# Nanobody mutations at a loop and helix site on an Oligoflexus acylphosphatase

A phenylalanine marks this site on the Oligoflexus acylphosphatase. It sits beside a proline in a loop just past one helix, next to a second helix rich in acidic side chains. The binder is a nanobody of 113 residues. All structures and binding outcomes here come from computational prediction, and none is measured.

Target sequence: MGKVAKRYYFKGRVQGVGFRYHTHSIAAAFPVQGFVQNLPDGRVEMHAEGEEEVLAALVEAIQDRFTGYIHSYEVQDVTALQLKGFEIRR

Starting nanobody: QVQLQESGGGLVQPGGSLRLSCAASGTTLSIGTVGWYRQAPGKERELVASIIGKRLKKYAESVEGRFTISRDNVKNTLYLQMNSLKPEDTAMYYCRDGLSDSWGQGTQVTVSS

Predicted complex (target, then binder):
Amino acid sequence: MGKVAKRYYFKGRVQGVGFRYHTHSIAAAFPVQGFVQNLPDGRVEMHAEGEEEVLAALVEAIQDRFTGYIHSYEVQDVTALQLKGFEIRR
Amino acid sequence: QVQLQESGGGLVQPGGSLRLSCAASGTTLSIGTVGWYRQAPGKERELVASIIGKRLKKYAESVEGRFTISRDNVKNTLYLQMNSLKPEDTAMYYCRDGLSDSWGQGTQVTVSS
């Protein structure tokens, strides 16, 4: 199966710039599930489930779309939630 | 609304080569997932090759090493280079953009001696 779950925490000018909307649009075209959500501390959290190399390709696409906005991000391996889609959470 | 047009199929001898093209119109091919599928008579449609994101390529085991998927973003076109063709590759071939929920007419590939 090869499916993993990861949680990403994006830092930078990532809130108030359409980040969640465009990340959702990009992710819809990948074979992944998850969500994207603003955090109170100014970061954006993304939970993504899929093949590890597919998740890497997704993050590359997000970084390319937001060149100059993302200063850094952290990634953690997490337990899969077995989500069925990719959604925007508040 | 994206429309996809497959071409490049035909009759070829075993061991031969064909290059399929998938021209997109109405909008650009997805940045996410694009791919080629095939359906032989009496069988279900199966994934042959895909590009995921910028450069991740995946192939069905039965075609790995013989087929090459590529895309030309300037021409808004997806390609499938098929080498060392076998009778088992005979099928209708379809391209698909991961955001599209429709199939085109396809292009027939027939490998026969």

Numbering is sequential along each chain and follows no antibody scheme. At the start, the binder's CDR1 and CDR3 loops lie by target Ala29, while CDR2 reaches from target Phe30 and Pro31 to the acidic helix. Each trial is compared with the parent sequence, the best design up to that point.

## Trial 1: G32M

Binder Gly32, in CDR1, only grazes target Ala29 and Phe30. Methionine here is predicted to be harmful. The variant has no reliable pose, so contacts cannot explain the loss. A long, flexible side chain may fit poorly in this setting, and the parent sequence stays.

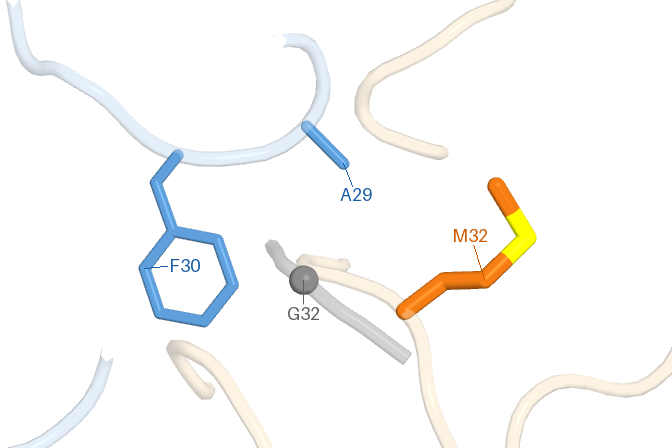
G32M beside target Ala29 and Phe30, with the old side chain gray, the new one orange and target residues blue. The close-ups each come from a single predicted structure, whose polar contacts are dashed; a bond that most other predictions lack is treated as absent in the text.

## Trial 2: R55Y

Binder Arg55, in CDR2, forms a salt bridge with target Glu60. With tyrosine in its place, computed binding goes down sharply and no dependable pose emerges. A neutral ring cannot replace the charge pairing, which is the likely cost. Arg55 is kept.

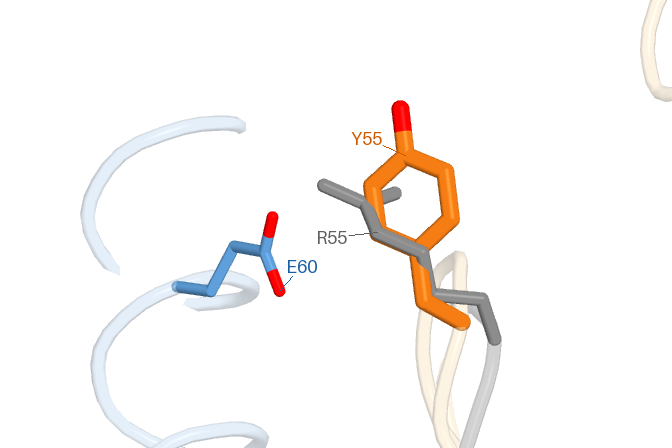
R55Y near target Glu60.

## Trial 3: I31K, T33I and K58T

In CDR1, binder Ile31 brushes target Phe30 and Thr33 hydrogen bonds to the backbone of target Ala29. In CDR2, Lys58 pairs with target Glu51 and Glu53. The three mutations are predicted to diminish binding greatly, and the binder's placement becomes uncertain. Losing the positive charge at 58 is a plausible cause, though it is not tested alone. None is retained.

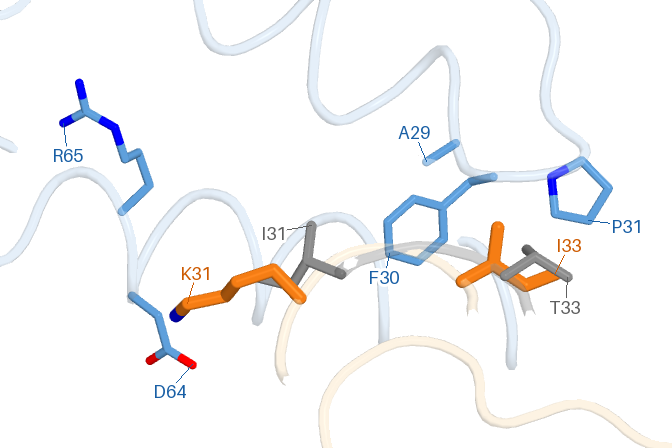
T33I and I31K with target Ala29, Phe30, Pro31, Asp64 and Arg65.

## Trial 4: T33V

Binder Thr33 makes a backbone-to-backbone hydrogen bond with target Ala29 and also bonds to that backbone, presumably through its hydroxyl. Valine swaps the hydroxyl for a methyl group. The modelled interface improves, and this variant becomes the parent sequence.

Val33 keeps the bond between backbones and packs against target Pro31, while binder Ile31 gains contact with target Ile26. Nonpolar contact with the proline ring seems to be worth more than the lost polar bond.

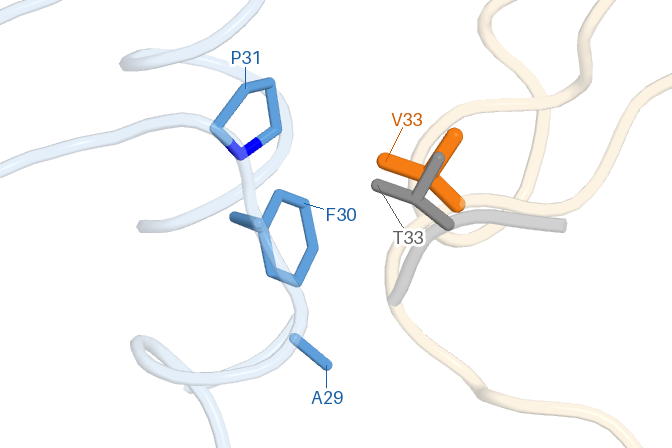
T33V against target Ala29, Phe30 and Pro31.

## Trial 5: I31L, L56Y and K58N

Binder Ile31 now rests on target Ile26. In CDR2, Leu56 lies against target Glu53 and Val54, and Lys58 bridges to Glu51 and Glu53. The variant is predicted to bind far more weakly and is dropped. It has no trustworthy pose, but asparagine gives up a charge and tyrosine adds bulk close by, and either could be responsible.

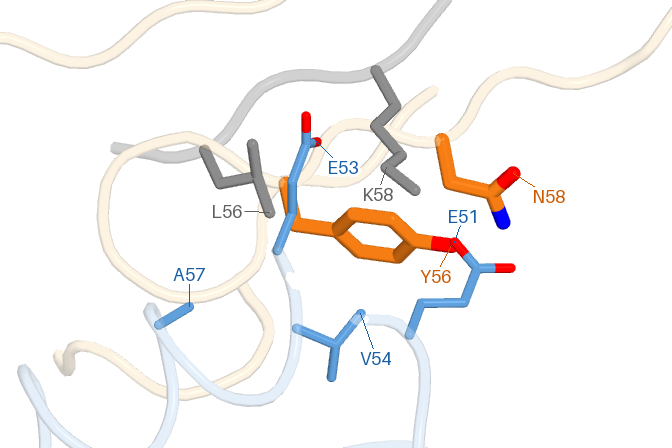
L56Y and K58N near target Glu51, Glu53, Val54 and Ala57.

## Trial 6: R55L, L56M and L99S

Binder Arg55 pairs with target Glu60, Leu56 covers target Glu53 and Val54, and Leu99 in CDR3 leans on target Ala29. The modelled interface deteriorates badly, leaving no well-defined pose. Removal of the charge at 55 echoes trial 2, although serine also takes nonpolar surface away from CDR3. The parent sequence is unchanged.

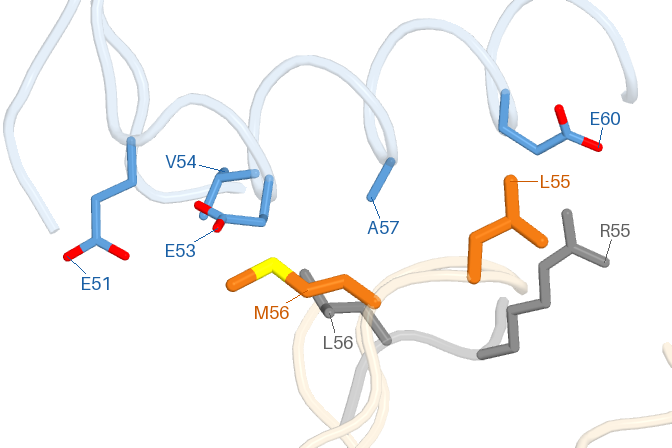
L56M and R55L with target Glu51, Glu53, Val54, Ala57 and Glu60.

## Trial 7: G32R, I52V and L56S

Binder Gly32 skims target Ala29 and Phe30. In CDR2, Ile52 packs against target Phe30 and Val54, and Leu56 against Glu53 and Val54. This combination is predicted to be very harmful and is set aside. The complex cannot be modelled with confidence. Shrinking both side chains around target Val54 may leave that hydrophobic patch poorly covered, and the arginine's share is unknown.

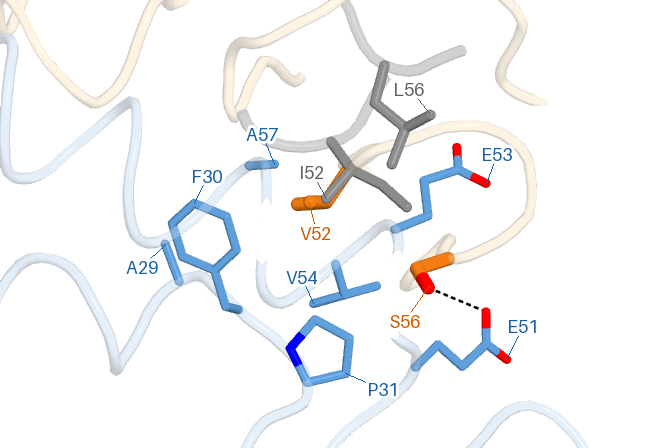
I52V and L56S around target Phe30, Pro31, Glu53 and Val54.

## Trial 8: G32Y, K58R, G98K and L99R

Binder Gly32 has only a glancing contact with target Ala29 and Phe30, and Lys58 pairs with target Glu51 and Glu53. In CDR3, Gly98 has no consistent partner and Leu99 rests on target Ala29. Computed binding goes up, and all four mutations enter the parent sequence.

Tyr32 spreads over target Ile26, Ala29, Phe30 and Ala61, and Arg58 preserves the salt bridges. Lys98 meets Ala29, which Arg99 hardly reaches. CDR1 also rearranges: binder Ile31 moves from target Ile26 to Asp64, and Val33 trades its Ala29 hydrogen bond and Pro31 contact for Phe30. A flat ring may suit this nonpolar surface better than the methionine of trial 1, but the gain cannot be assigned to any one mutation.

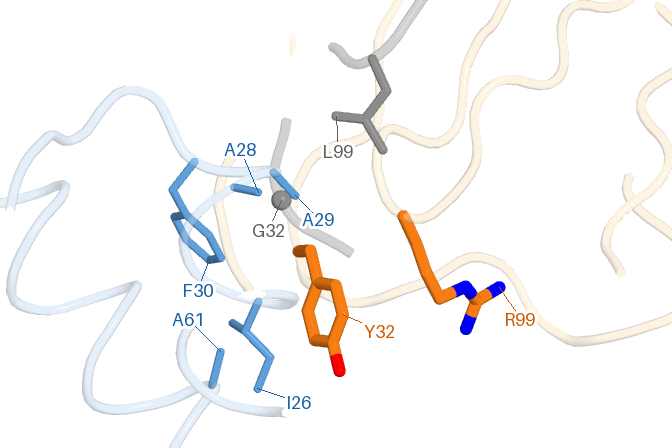
G32Y and L99R with target Ile26, Ala28, Ala29, Phe30 and Ala61.

## Trial 9: Y32F, I52V, L56V and K98I

Binder Tyr32 covers target Ile26, Ala29, Phe30 and Ala61. Ile52 and Leu56 share target Val54, and Lys98 touches target Ala29. The variant is predicted to bind much more weakly and is discarded. No reliable pose shows why, but the two valines shorten the same CDR2 side chains as in trial 7, so thinner packing is again a candidate.

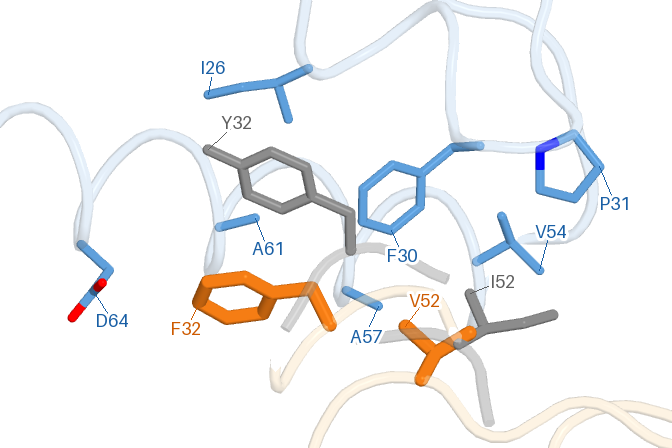
Y32F and I52V, laid onto the parent's pose, with target Ile26, Phe30, Val54 and Ala61.

## Trial 10: I52R, L56V and R99W

Binder Ile52 sits on target Phe30 and Val54, Leu56 on target Glu53 and Val54, and Arg99 just reaches target Ala29. Computed binding falls steeply, with no convincing placement of the binder. Arginine at 52 would press a charge onto a hydrophobic patch, which is probably costly, though the other mutations may contribute. The parent sequence stands.

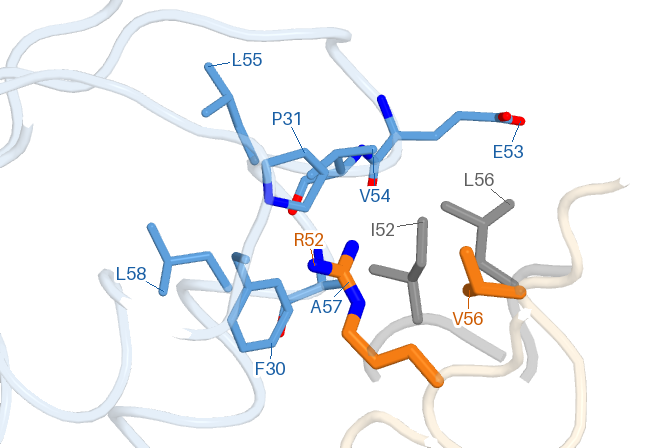
I52R and L56V, laid onto the parent's pose, near target Phe30, Pro31, Glu53 and Val54.

## Trial 11: G53T

Binder Gly53, in CDR2, lightly touches target Phe30 and Ala57. Threonine is predicted to be strongly harmful, and the pose is uncertain. Glycine may let the loop approach the target closely, or adopt a backbone shape that a branched residue resists. Gly53 stays.

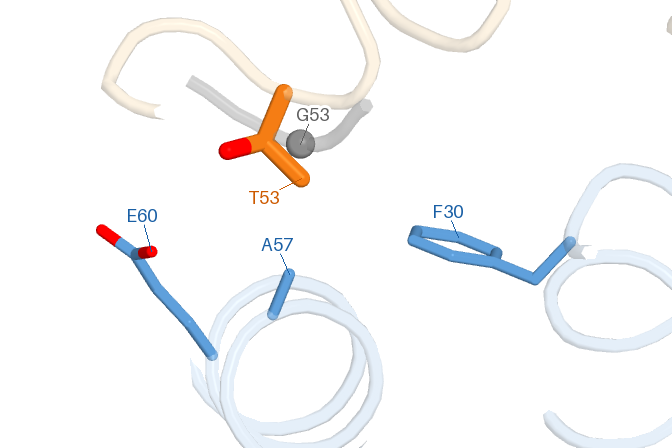
G53T near target Phe30, Ala57 and Glu60.

## Trial 12: I31L, I52V, G53R and L56A

Binder Ile31 contacts target Asp64, Ile52 and Leu56 flank target Val54, and Gly53 lies close to target Phe30 and Ala57. The modelled interface deteriorates severely, and the set is rejected. With no credible pose the cause is open, but the variant both replaces the glycine, as trial 11 does, and trims the hydrophobic residues near it.

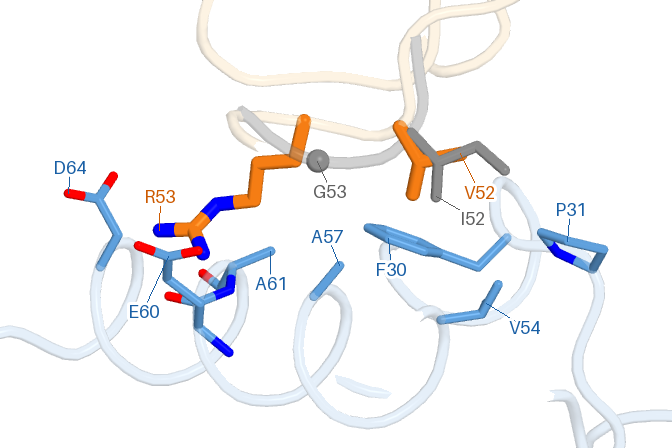
I52V and G53R, laid onto the parent's pose, with target Phe30, Val54, Ala57 and Glu60.

## Trial 13: Y32F, I52V and R55Y

Binder Tyr32 lies across target Ile26, Ala29, Phe30 and Ala61, Ile52 contacts Phe30 and Val54, and Arg55 pairs with target Glu60. These mutations are predicted to diminish binding heavily and are not kept. The binder has no settled position. R55Y carries a large predicted penalty alone in trial 2, so this result says little about the tyrosine hydroxyl at 32.

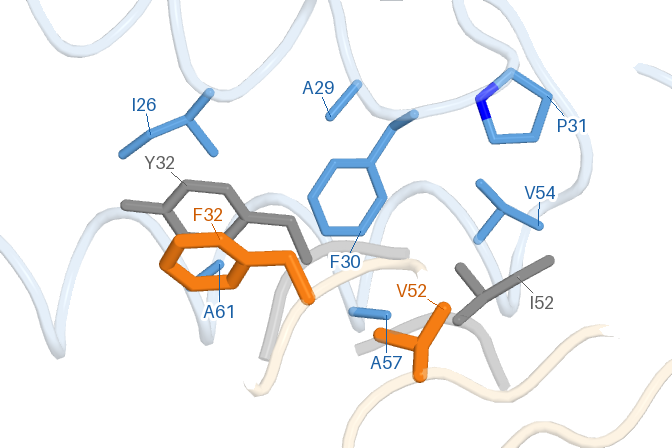
Y32F and I52V, laid onto the parent's pose, among target Ile26, Ala29, Phe30, Val54 and Ala61.

## Trial 14: V33M, K98N and R99Y

Binder Val33 packs against target Phe30, Lys98 rests on target Ala29, and Arg99 only skims it. The three mutations are predicted to boost binding, and they form the new parent sequence.

Met33 reaches target Pro31, Asn98 holds the Ala29 contact, and Tyr99 lies against target Ser25 and Ala29. Binder Ile31 lets go of target Asp64. This stretch of the target is uncharged, so neutral side chains that pack against it plausibly suit it better than lysine and arginine.

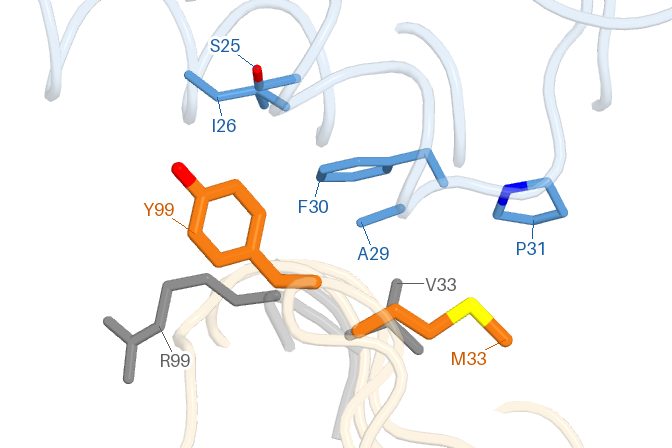
V33M and R99Y with target Ser25, Ile26, Ala29, Phe30 and Pro31.

## Trial 15: Y32G, M33T, R58K and Y99L

These mutations restore four starting residues. In the parent, binder Tyr32 contacts target Ile26, Phe30 and Ala61, Met33 contacts Pro31, Arg58 pairs with Glu51 and Glu53, and Tyr99 covers Ser25 and Ala29. Computed binding drops a long way, so the parent sequence remains.

Thr33 regains its hydrogen bonds to target Ala29, Lys58 keeps the salt bridges, and Leu99 touches target Ala28 and Ala29. However, Gly32 offers almost no packing, and binder Asn98 loses Ala29. The restored hydrogen bonds apparently cannot make up for the lost side-chain contact.

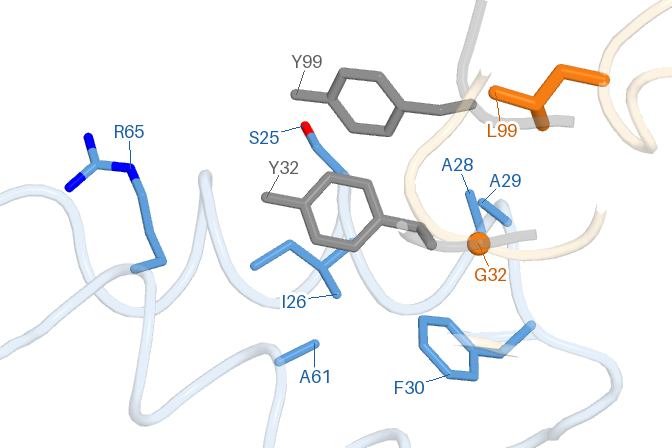
Y32G and Y99L with target Ser25, Ile26, Ala29, Phe30 and Ala61.

## Trial 16: G53V

Binder Gly53 makes only faint contact with target Phe30 and Ala57. With valine there, the design is predicted to bind far more weakly, and glycine is retained.

Val53 does pack against both residues, and binder Met33 gains target Ala29. Yet binder Ile52 and Leu56 both lose target Val54, and binder Lys54 loses its salt bridge to target Asp64. The added side chain seems to wedge CDR2 away from the helix, which would also account for the threonine result.

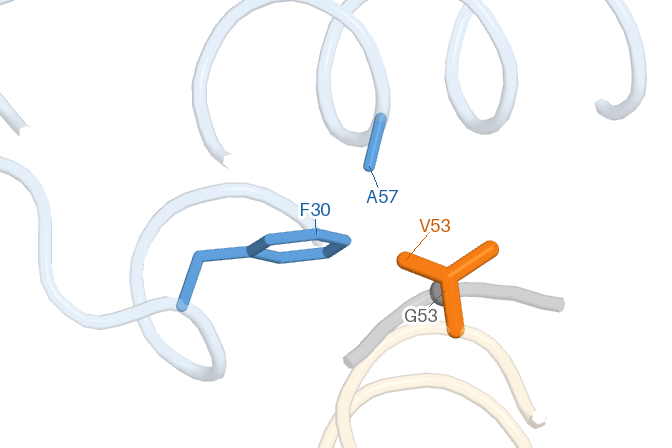
G53V against target Phe30 and Ala57.

## Trial 17: Y32G, M33T, N98K and Y99L

Binder Tyr32 rests on target Ile26, Phe30 and Ala61, Met33 on Pro31, Asn98 on Ala29, and Tyr99 on Ser25 and Ala29. The modelled interface deteriorates, and the parent sequence is kept.

Thr33 again hydrogen bonds to target Ala29, which Lys98 and Leu99 also touch, while Gly32 scarcely meets the target. Lost packing is the likely cost. The decline is smaller than in trial 15, but the two variants differ at both 58 and 98, so neither position can be credited alone.

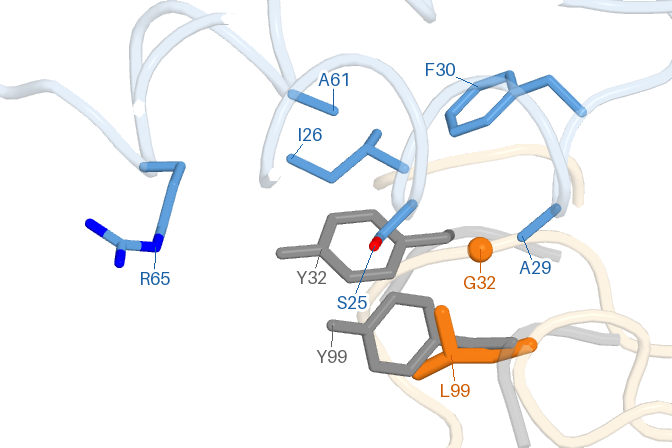
Y32G and Y99L near target Ser25, Ile26, Ala29, Phe30, Ala61 and Arg65.

## Trial 18: N98K

Binder Asn98, in CDR3, packs against target Ala29. Lysine is predicted to be very harmful, so asparagine stays. Lys98 touches the same residue, and the contacts do not explain the loss. Lysine is also present in the gain of trial 8 and the milder loss of trial 17, so its effect may depend on its neighbors.

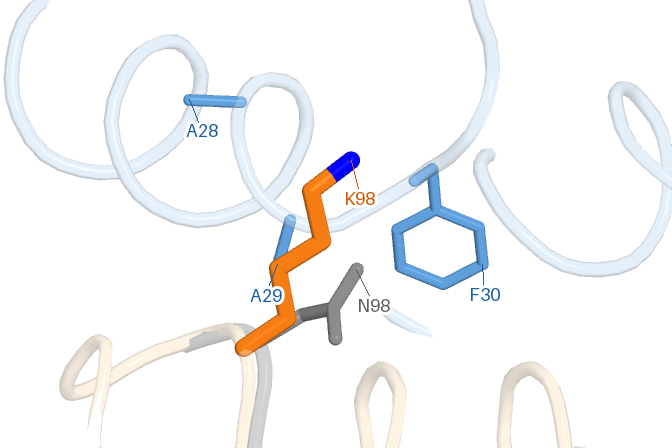
N98K beside target Ala28, Ala29 and Phe30.

## The final design

The best design is the one from trial 14. It differs from the start by G32Y, T33M, K58R, G98N and L99Y, and it is predicted to bind far more tightly, with a confidently modelled interface.

Final sequence: QVQLQESGGGLVQPGGSLRLSCAASGTTLSIYMVGWYRQAPGKERELVASIIGKRLKRYAESVEGRFTISRDNVKNTLYLQMNSLKPEDTAMYYCRDNYSDSWGQGTQVTVSS

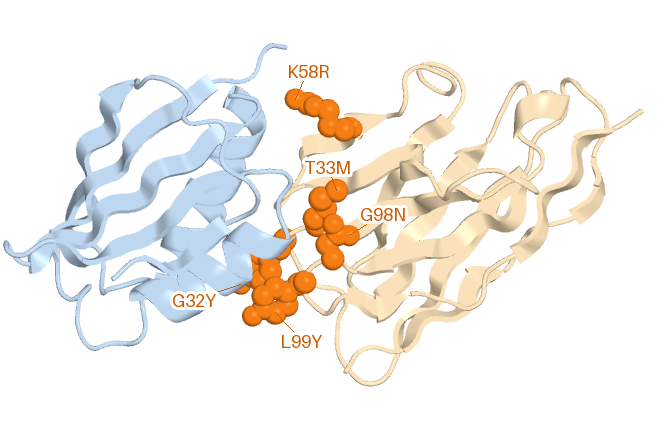
The final complex, with the target pale blue, the binder pale orange and side chains that differ from the start shown as orange spheres.

## What this target wants from a binder

The predictions favor nonpolar packing around target Phe30 and Pro31. Binder Tyr32 covers target Ile26, Phe30 and Ala61, and a hydrophobic residue at 33, finally methionine, meets Pro31. Binder Ile52 spans target Phe30, Pro31 and Val54, with Leu56 alongside on Glu53 and Val54. Every variant that changes 52 or 56 is predicted to bind much more weakly, though each carries other mutations too.

Along the acidic edge, the predictions favor positive charge. Binder Arg58 pairs with target Glu51 and Glu53, and binder Lys54, never mutated, pairs with Glu60 and Asp64. Arg55 is worth keeping on the evidence of trial 2, although its salt bridge is not among the final design's steady contacts. By target Ser25 and Ala29, the favored CDR3 pair is neutral Asn98 and aromatic Tyr99.

The predictions argue against adding a side chain at binder position 53, removing the CDR2 charges, shrinking Ile52 and Leu56, or placing lysine at 98 in the final design. They also favor judging each new contact by what it displaces, since Val53 gains packing while its neighbors lose theirs.